# Fitting a nanobody to the helices of a Nas2 domain

A helical surface that mixes oily and charged side chains poses an awkward chemical problem. A binder has to cover the leucines and phenylalanines without stranding the polar groups beside them, which give up water readily only if offered another partner. The target here, a Nas2 N-terminal domain-containing protein from Acariformes, presented such a surface.

Target sequence: MMSSDTANDRQQALRKELLDLNSQRSKLENDIKEWQSILASQSVGMNDSLVDNNGFPRNDIDIHQIRIARNKIICLNNDIKILMTQIEEKLFAFHDLAKSQDNTNDTNSHK

Starting nanobody: QVQLQESGGGLVQPGGSLRLSCAASGFTDSNTEMSWVRQAPGEGREWVSSITSFRGRTYYADSVKGRFTIARDNVKNTLYLLMDSLKSDDTAVYYCARLNIATIAYDSWGQGTQVTVSS

In silico complex, binder last:
Amino acid sequence: MMSSDTANDRQQALRKELLDLNSQRSKLENDIKEWQSILASQSVGMNDSLVDNNGFPRNDIDIHQIRIARNKIICLNNDIKILMTQIEEKLFAFHDLAKSQDNTNDTNSHK
Amino acid sequence: QVQLQESGGGLVQPGGSLRLSCAASGFTDSNTEMSWVRQAPGEGREWVSSITSFRGRTYYADSVKGRFTIARDNVKNTLYLLMDSLKSDDTAVYYCARLNIATIAYDSWGQGTQVTVSS
Repeated sequence: MMSSDTANDRQQALRKELLDLNSQRSKLENDIKEWQSILASQSVGMNDSLVDNNGFPRNDIDIHQIRIARNKIICLNNDIKILMTQIEEKLFAFHDLAKSQDNTNDTNSHK
Repeated sequence: QVQLQESGGGLVQPGGSLRLSCAASGFTDSNTEMSWVRQAPGEGREWVSSITSFRGRTYYADSVKGRFTIARDNVKNTLYLLMDSLKSDDTAVYYCARLNIATIAYDSWGQGTQVTVSS
């Protein structure tokens, strides 16, 4: 029942799934950029201290906003890692399906 | 924009070994896959091997599996193809190419390096 038309249909389906997953990744990357811009607006990175030399909360920054932004960036980065793992698995399936077709219909099998 | 330049081709006897290099100008990000593709005289292009940027997963065509090894040096921005147990059927121009994951299409190709396996 597996024909070249069926294999072609599956390859096109994998292509569509890959394009959709990559669109999702692009949206998450844009969301990260927005939260990173909040940190940059206060000249504070992910690891800068939020207390002064005496151990009191700094009063030159919005600590609450920074903590929210840091948390969002961490969660979004974790979501991107999961998404990239899914993309890699589908790329593997995409190549594996093309490899099966190459074994039967590849022009280089005529060598 | 990405520019790719292959090197390391040459003349080798059957059973011999070669290492191809592909220098990439600029960068490599997690949104790409790098490939080796070869073209024998008078034939179409044949996919040989690929490696992903994100986790470095490797894939091989059946005709080269067990004999060729793809590798990547992210510090040097260099892709390698280690070719062992070469056969006359491996004679071809070898190209490195970048697959753009966002479009599922090759968007960059090198100029190629000739590999000739002859006794």

All structures and binding changes came from computational prediction, not from the lab. A script chose the swaps and applied each set to the current lead, the best design up to that point. Residues are numbered sequentially along each chain, not by an antibody scheme, and every swap was in the nanobody.

## 1. I104->V

In CDR3, I104 rested against the target's R15, L18 and F94. The I104->V variant showed improved predicted binding and became the current lead.

Valine kept those partners, added target L19 and made a backbone hydrogen bond to R15. Being one carbon smaller may have let it settle closer, although the whole nanobody shifted and contacts changed elsewhere too.

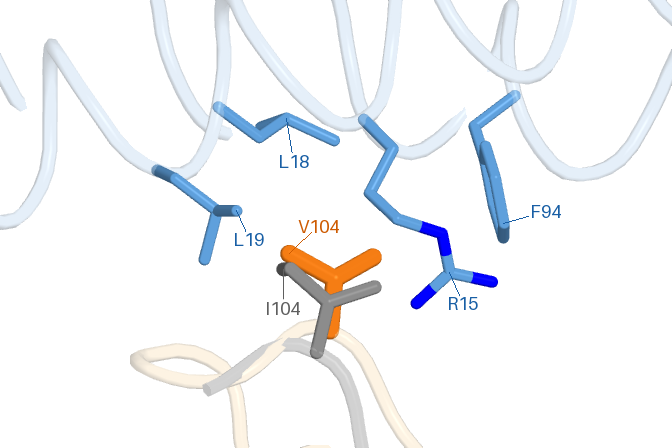
I104->V beside target R15, L18, L19 and F94, with the old side chain gray, the new one orange and target residues blue. Each close-up shows one of several predicted models, with close polar atoms joined by dashes; the text follows the consensus of the predictions, so the two can differ.

## 2. S50->D + T52->R + V104->I

In CDR2, S50 and T52 grazed target H95 and E88 respectively, while V104 sat among R15, L18, L19 and F94. The model predicted severely impaired binding, and the mutant was dropped.

No reliable pose emerged. Restoring isoleucine probably cost something, but its share could not be separated from that of the two new charges.

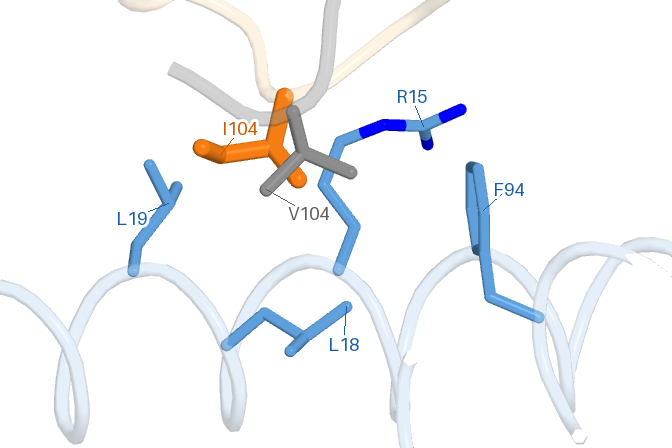
V104->I with target R15, L18, L19 and F94.

## 3. A102->E

A102 in CDR3 only brushed the target's L19 and N22. With glutamate there, predicted binding was preserved, and the current lead stayed.

The new side chain formed a salt bridge with target R25. An exposed ion pair often barely repays the cost of shedding water, which may explain the lack of gain.

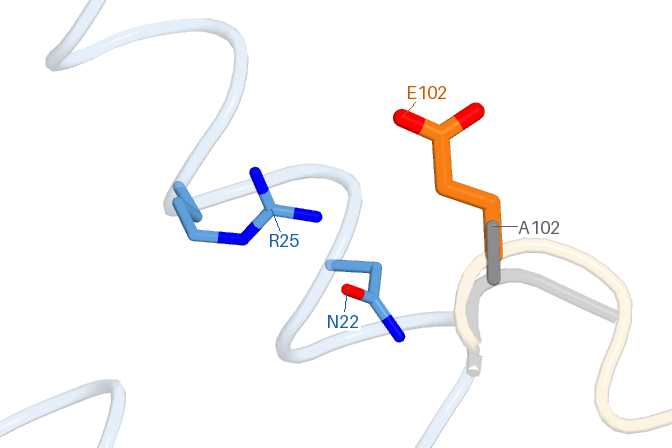
A102->E with target N22 and R25.

## 4. E33->H

E33 in CDR1 lay against target H95 and hydrogen-bonded to it. Predicted affinity for E33->H declined from the current lead, so glutamate remained.

The mutant could not be placed with confidence. A carboxylate is a good acceptor for a histidine's ring NH, and a second histidine was plausibly a poor substitute.

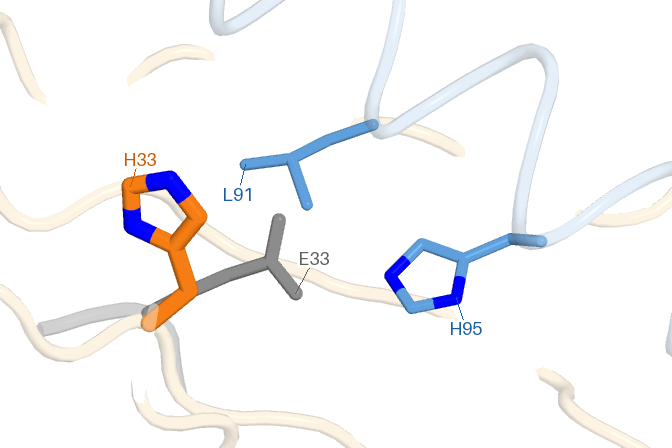
E33->H with target L91 and H95.

## 5. E33->A + R57->L + A105->E

E33 held target H95, R57 in CDR2 leaned on target E88, and A105 in CDR3 skimmed target R15. With these swaps, modelled binding appeared diminished, and none was kept.

The pose was too uncertain to read. Alanine could not supply glutamate's hydrogen bond, a plausible cause, but either of the other swaps could have contributed.

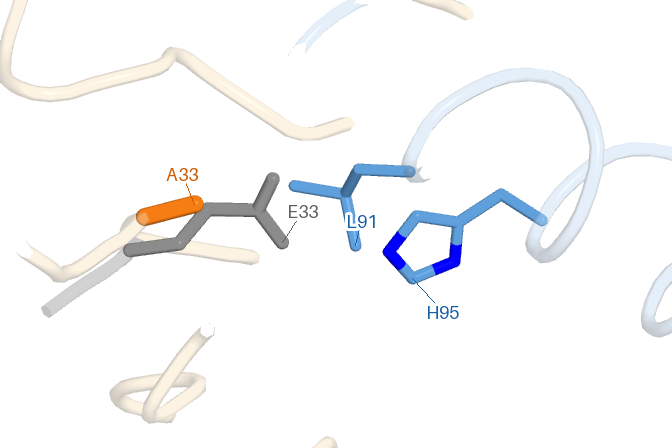
E33->A with target L91 and H95.

## 6. A102->R

The small A102 still made only glancing contact with target L19 and N22. The A102->R variant showed improved binding in the prediction and became the current lead.

Arginine lay along target N22, hydrogen-bonded to S26 and formed a salt bridge with E29. Reaching these partners farther along the helix apparently outweighed sitting near the target's positive R25.

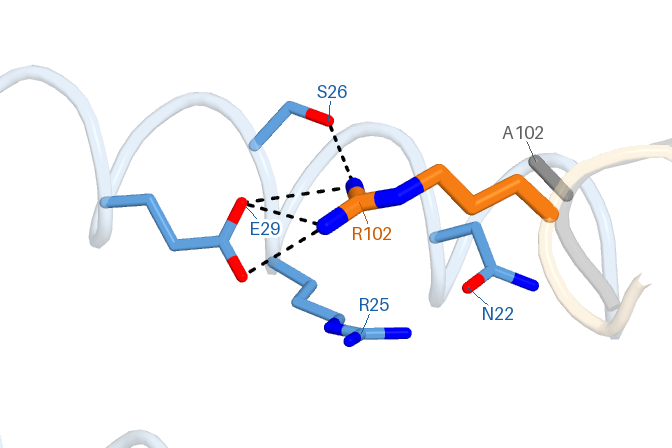
A102->R with target N22, R25, S26 and E29.

## 7. F54->Y

The ring of F54 in CDR2 pressed against target M84 and E88. For tyrosine, the model returned essentially unaltered binding, and phenylalanine stayed.

The new ring kept the M84 contact but not the one with E88. Its hydroxyl found no steady partner, so it seemed to have little to add.

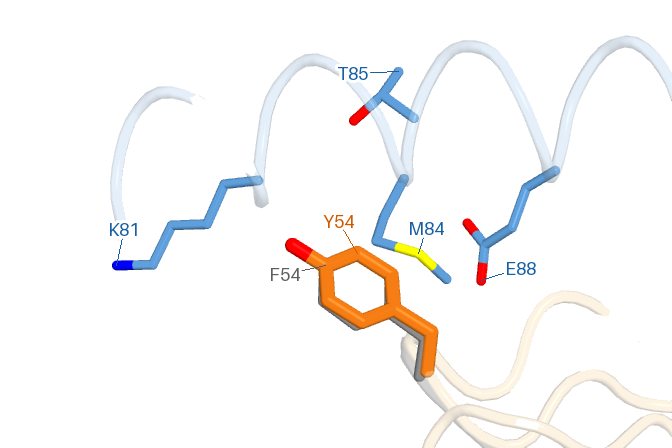
F54->Y with target K81, M84, T85 and E88.

## 8. Y59->K

Y59 in CDR2 touched target F92 and hydrogen-bonded to the backbone of E88. In the lysine mutant, computed binding was preserved, leaving the current lead in place.

Lysine still met F92 and formed a salt bridge with target D96, while the nanobody's T52 and R57 also came against F92. One polar interaction seemed to have replaced another of similar worth.

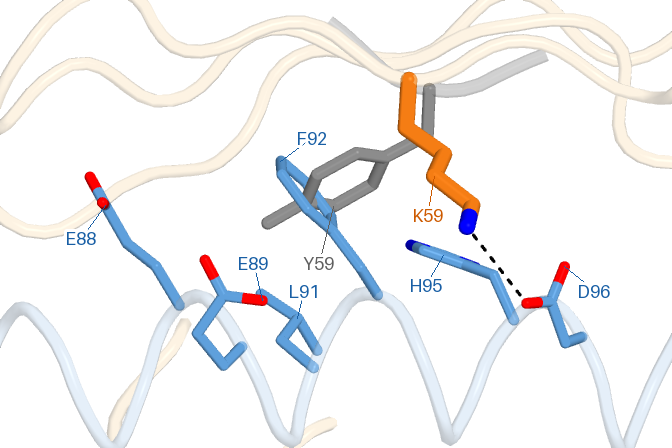
Y59->K with target E88, F92, D96 and their neighbours.

## 9. S53->G + T58->P + Y106->F

S53 and T58 in CDR2 had no lasting target contact, and Y106 in CDR3 just reached target H95. Predicted affinity improved over the current lead, and all three swaps were carried forward.

F106 now sat against H95, G53 and P58 stayed off the target, and the nanobody's Y59 lost its hydrogen bond to the target backbone. Closer ring packing could have helped, as could a CDR2 reshaped by glycine and proline, but no swap was tested alone.

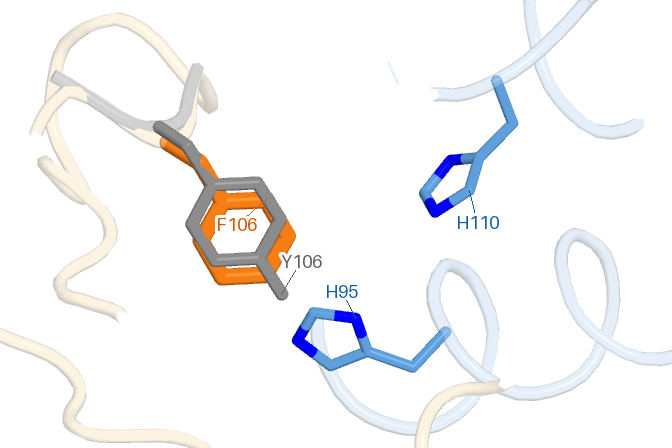
Y106->F with target H95 and H110.

## 10. I101->M

I101 in CDR3 nestled against target L91 and made a backbone hydrogen bond to N22. With methionine present, predicted binding appeared greatly diminished, and isoleucine was retained.

Methionine touched target L18, N22 and L91, but the pose shifted and the backbone bond disappeared. So did the hydrogen bonds from nanobody N31 and R102 to target R25 and S26. The longer, unbranched chain may have pushed these polar pairs out of register.

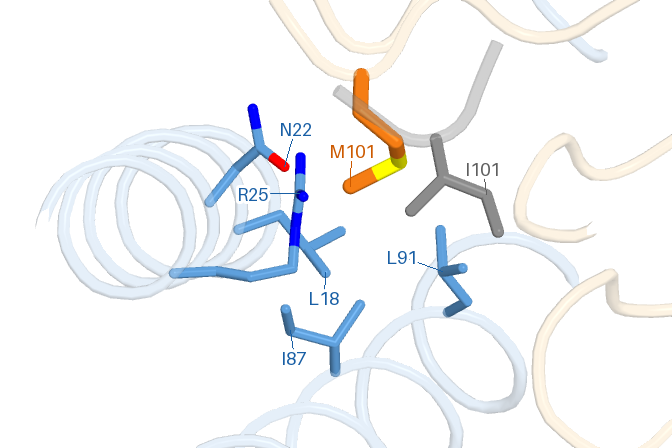
I101->M with target L18, N22, R25, I87 and L91.

## 11. E33->T + R55->K + I101->H

E33 bonded to target H95, R55 in CDR2 formed a salt bridge with target E88, and I101 met target N22 and L91. This variant showed sharply reduced predicted binding and was discarded.

T33 touched target F92 instead of H95, K55 had no steady partner, and H101 kept isoleucine's contacts while adding target M84. Hydrogen bonds from nanobody N31 and T52 also vanished. New contacts near target F92 and D96 apparently could not offset these losses, though no single swap could be blamed.

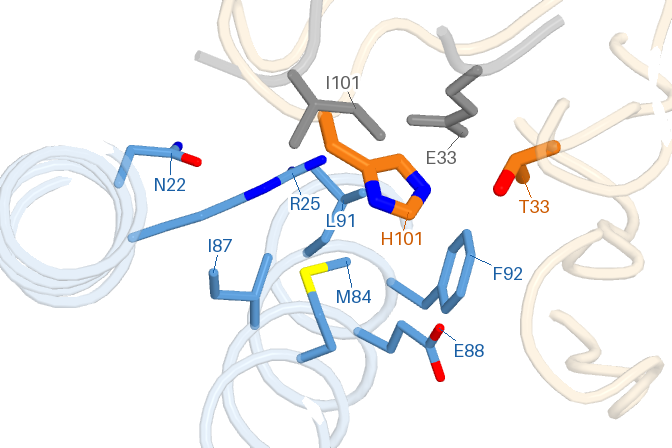
I101->H and E33->T with target N22, M84, L91, F92 and their neighbours.

## 12. L99->F

The nanobody's L99, in CDR3, lay at the fringe of target L91 and H95. The model reported about the same binding for L99->F, which was not adopted.

Phenylalanine made fuller contact with both and reached target F94. There seemed to be room for a ring, but the contacts did not explain why it brought no benefit.

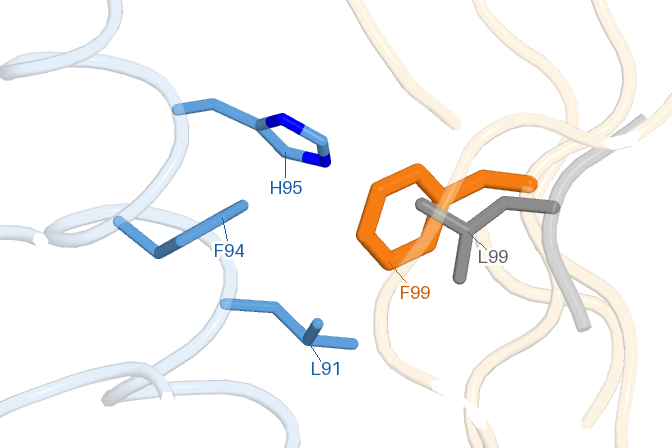
L99->F with target L91, F94 and H95.

## 13. F54->K + R102->W + V104->Y

F54 covered target K81 and M84, R102 engaged target R25, S26 and E29, and V104 occupied the patch around target L18. Predicted binding for this mutant was greatly diminished, so the current lead stood.

Without a dependable pose, the causes remained guesses. Lysine may have been repelled by K81, tryptophan could not keep the E29 salt bridge, and tyrosine may have crowded the valine's site.

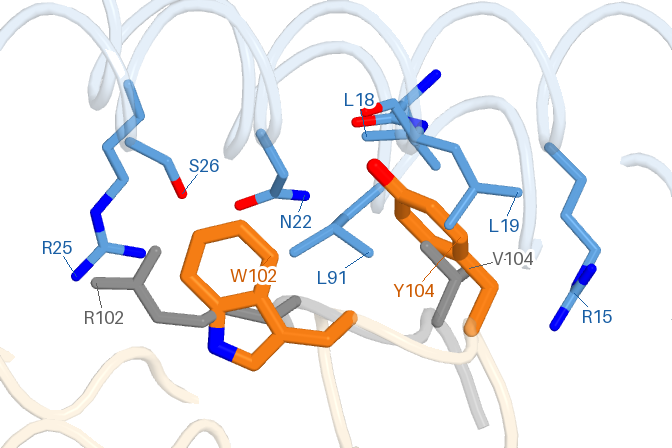
V104->Y and R102->W, laid onto the earlier design's pose, with target R15, L18, L19, N22, R25 and S26.

## 14. S30->E + L99->Q + R102->H

S30 in CDR1 hydrogen-bonded to target R25, L99 grazed target L91 and H95, and R102 stretched to target S26 and E29. Computed affinity fell far below the current lead's, and the swaps were rejected.

No trustworthy pose was found. Histidine's shorter reach and usual lack of charge made it one suspect, alongside the loss of the serine and a polar glutamine placed near L91.

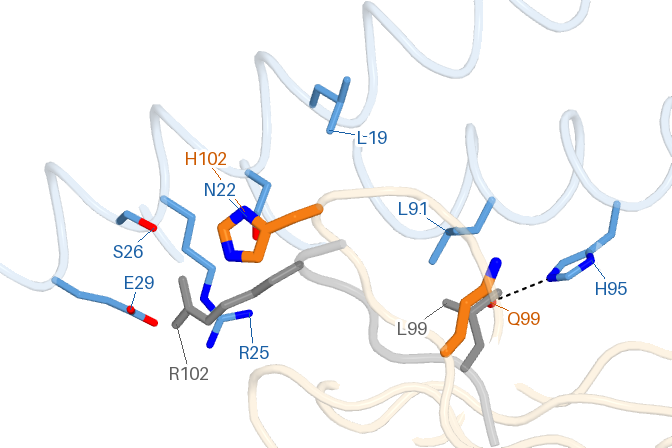
R102->H and L99->Q with target R25, S26, E29, L91, H95 and their neighbours.

## 15. N31->K

N31 in CDR1 also hydrogen-bonded to target R25. In the presence of lysine, modelled binding appeared much weaker, and asparagine stayed.

Lysine found no stable contact and the pose moved. Nanobody I101 lost its bond to target N22, and R102 let go of target S26 and E29. Replacing an acceptor with a positive charge beside arginine probably unsettled this whole side of the interface.

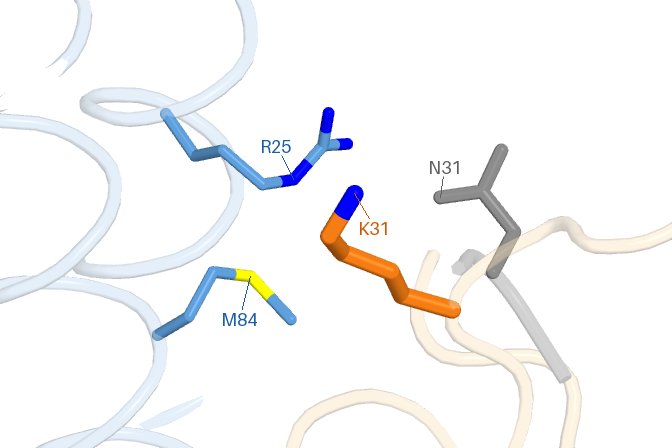
N31->K with target R25 and M84.

## 16. E33->M

E33 offered target H95 both packing and a hydrogen bond. The E33->M variant showed greatly reduced predicted binding and was set aside.

Methionine lay against target H95 and L91, but without the hydrogen bond. Since packing survived, the result suggested that the carboxylate was what mattered.

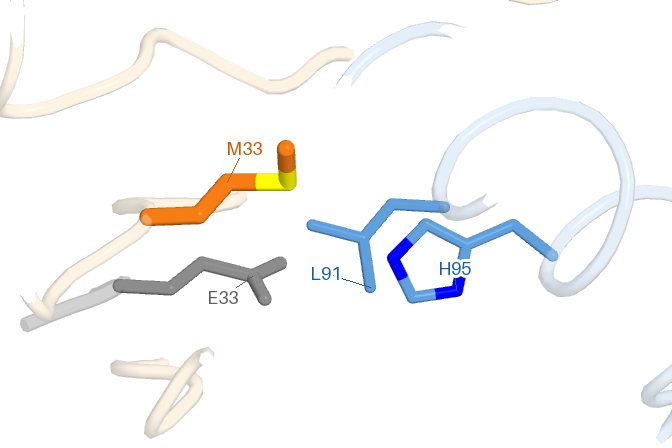
E33->M with target L91 and H95.

## 17. R102->D

R102 ran past the target's like-charged R25 to bond with S26 and E29. The model predicted impaired binding with aspartate, so arginine was kept.

Aspartate made a salt bridge with R25 and a backbone hydrogen bond to target N22, but gave up S26 and E29. As with glutamate earlier, pairing with R25 seemed worth less than reaching those farther partners.

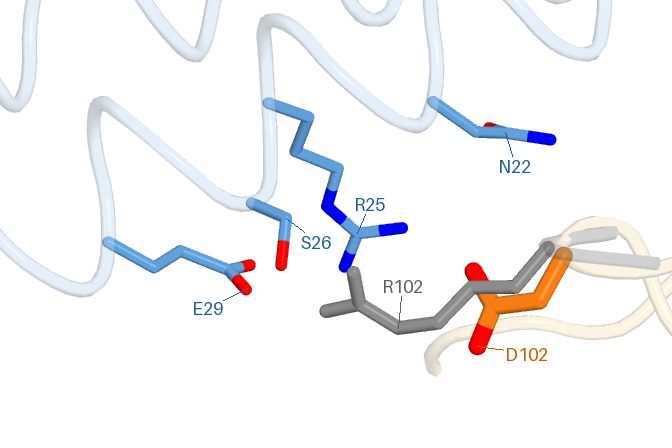
R102->D with target N22, R25, S26 and E29.

## 18. A105->E

A105 had no persistent contact with the target. In the glutamate mutant, predicted binding was preserved, and the current lead was unchanged.

E105 formed a salt bridge with target R15, perhaps too exposed to pay off. Its neutrality here hinted that the other swaps caused mutant 5's decline, although the background had since changed.

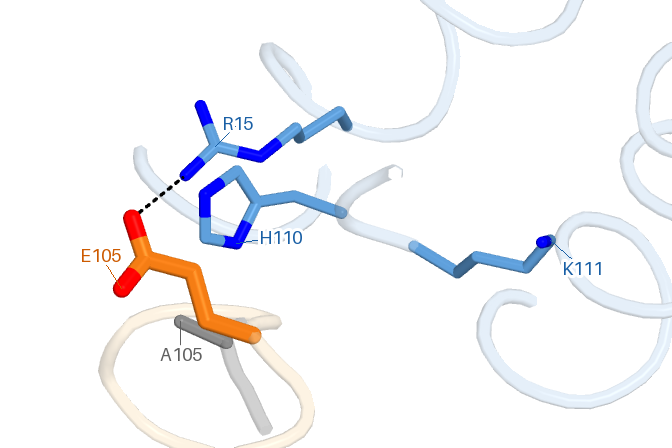
A105->E with target R15, H110 and K111.

## 19. E33->D + F54->Y + R55->Y

E33 bonded to target H95, F54 lay over target K81 and M84, and R55 paired with target E88. Predicted affinity declined from the current lead, and the mutant was not kept.

Both tyrosines touched M84 and made backbone hydrogen bonds to E88, and Y55 also reached target T85 and the backbone of K81. But the salt bridge was gone, and the shorter D33 lost H95 and merely brushed target L91. Either loss might have outweighed the gains.

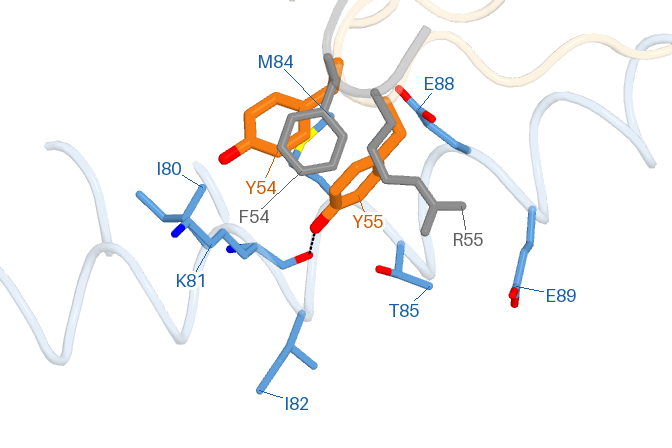
R55->Y and F54->Y with target K81, M84, T85, E88 and their neighbours.

## What the predictions favored

The best design was mutant 9, which carried S53->G + T58->P + A102->R + I104->V + Y106->F relative to the start. Its predicted binding was far better than the starting nanobody's, with moderate confidence in the modelled interface.

Final sequence: QVQLQESGGGLVQPGGSLRLSCAASGFTDSNTEMSWVRQAPGEGREWVSSITGFRGRPYYADSVKGRFTIARDNVKNTLYLLMDSLKSDDTAVYYCARLNIRTVAFDSWGQGTQVTVSS

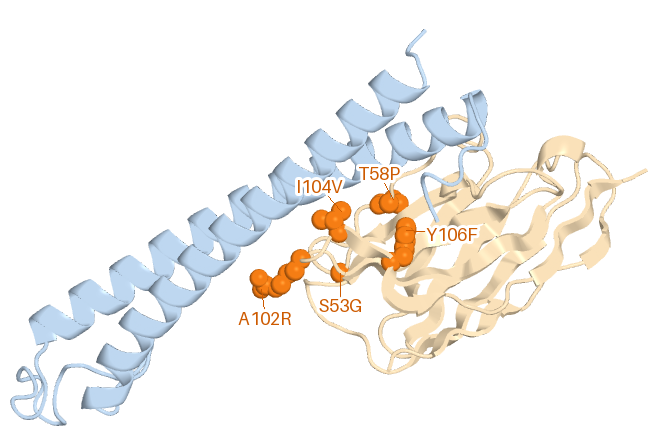
The final complex, with the target pale blue, the nanobody pale orange and side chains that differ from the start as orange spheres.

In CDR3, the predictions favored compact, branched hydrophobic residues: valine at 104 against target L18, L19 and F94, and isoleucine at 101 against L91. Position 102 did best with arginine, long enough to reach target S26 and E29. Phenylalanine at 106 met target H95, though its benefit was never separated from the swaps at 53 and 58.

In CDR1, they favored well-placed hydrogen bond acceptors: glutamate at 33 for target H95 and asparagine at 31 for target R25. CDR2 supplied an aromatic ring at 54 over target M84, and arginines at 55 and 57 for target E88 and E89, though neither arginine was tested alone.

The changes to avoid, on these predictions, were replacing E33, putting a positive charge at 31, using methionine at 101 or trading the arginine at 102 for an acid. Extra bulk at 99 and new salt bridges from 59 or 105 were tolerated but earned nothing, and added contacts generally failed to make up for breaking the hydrogen bonds to target R25 and H95.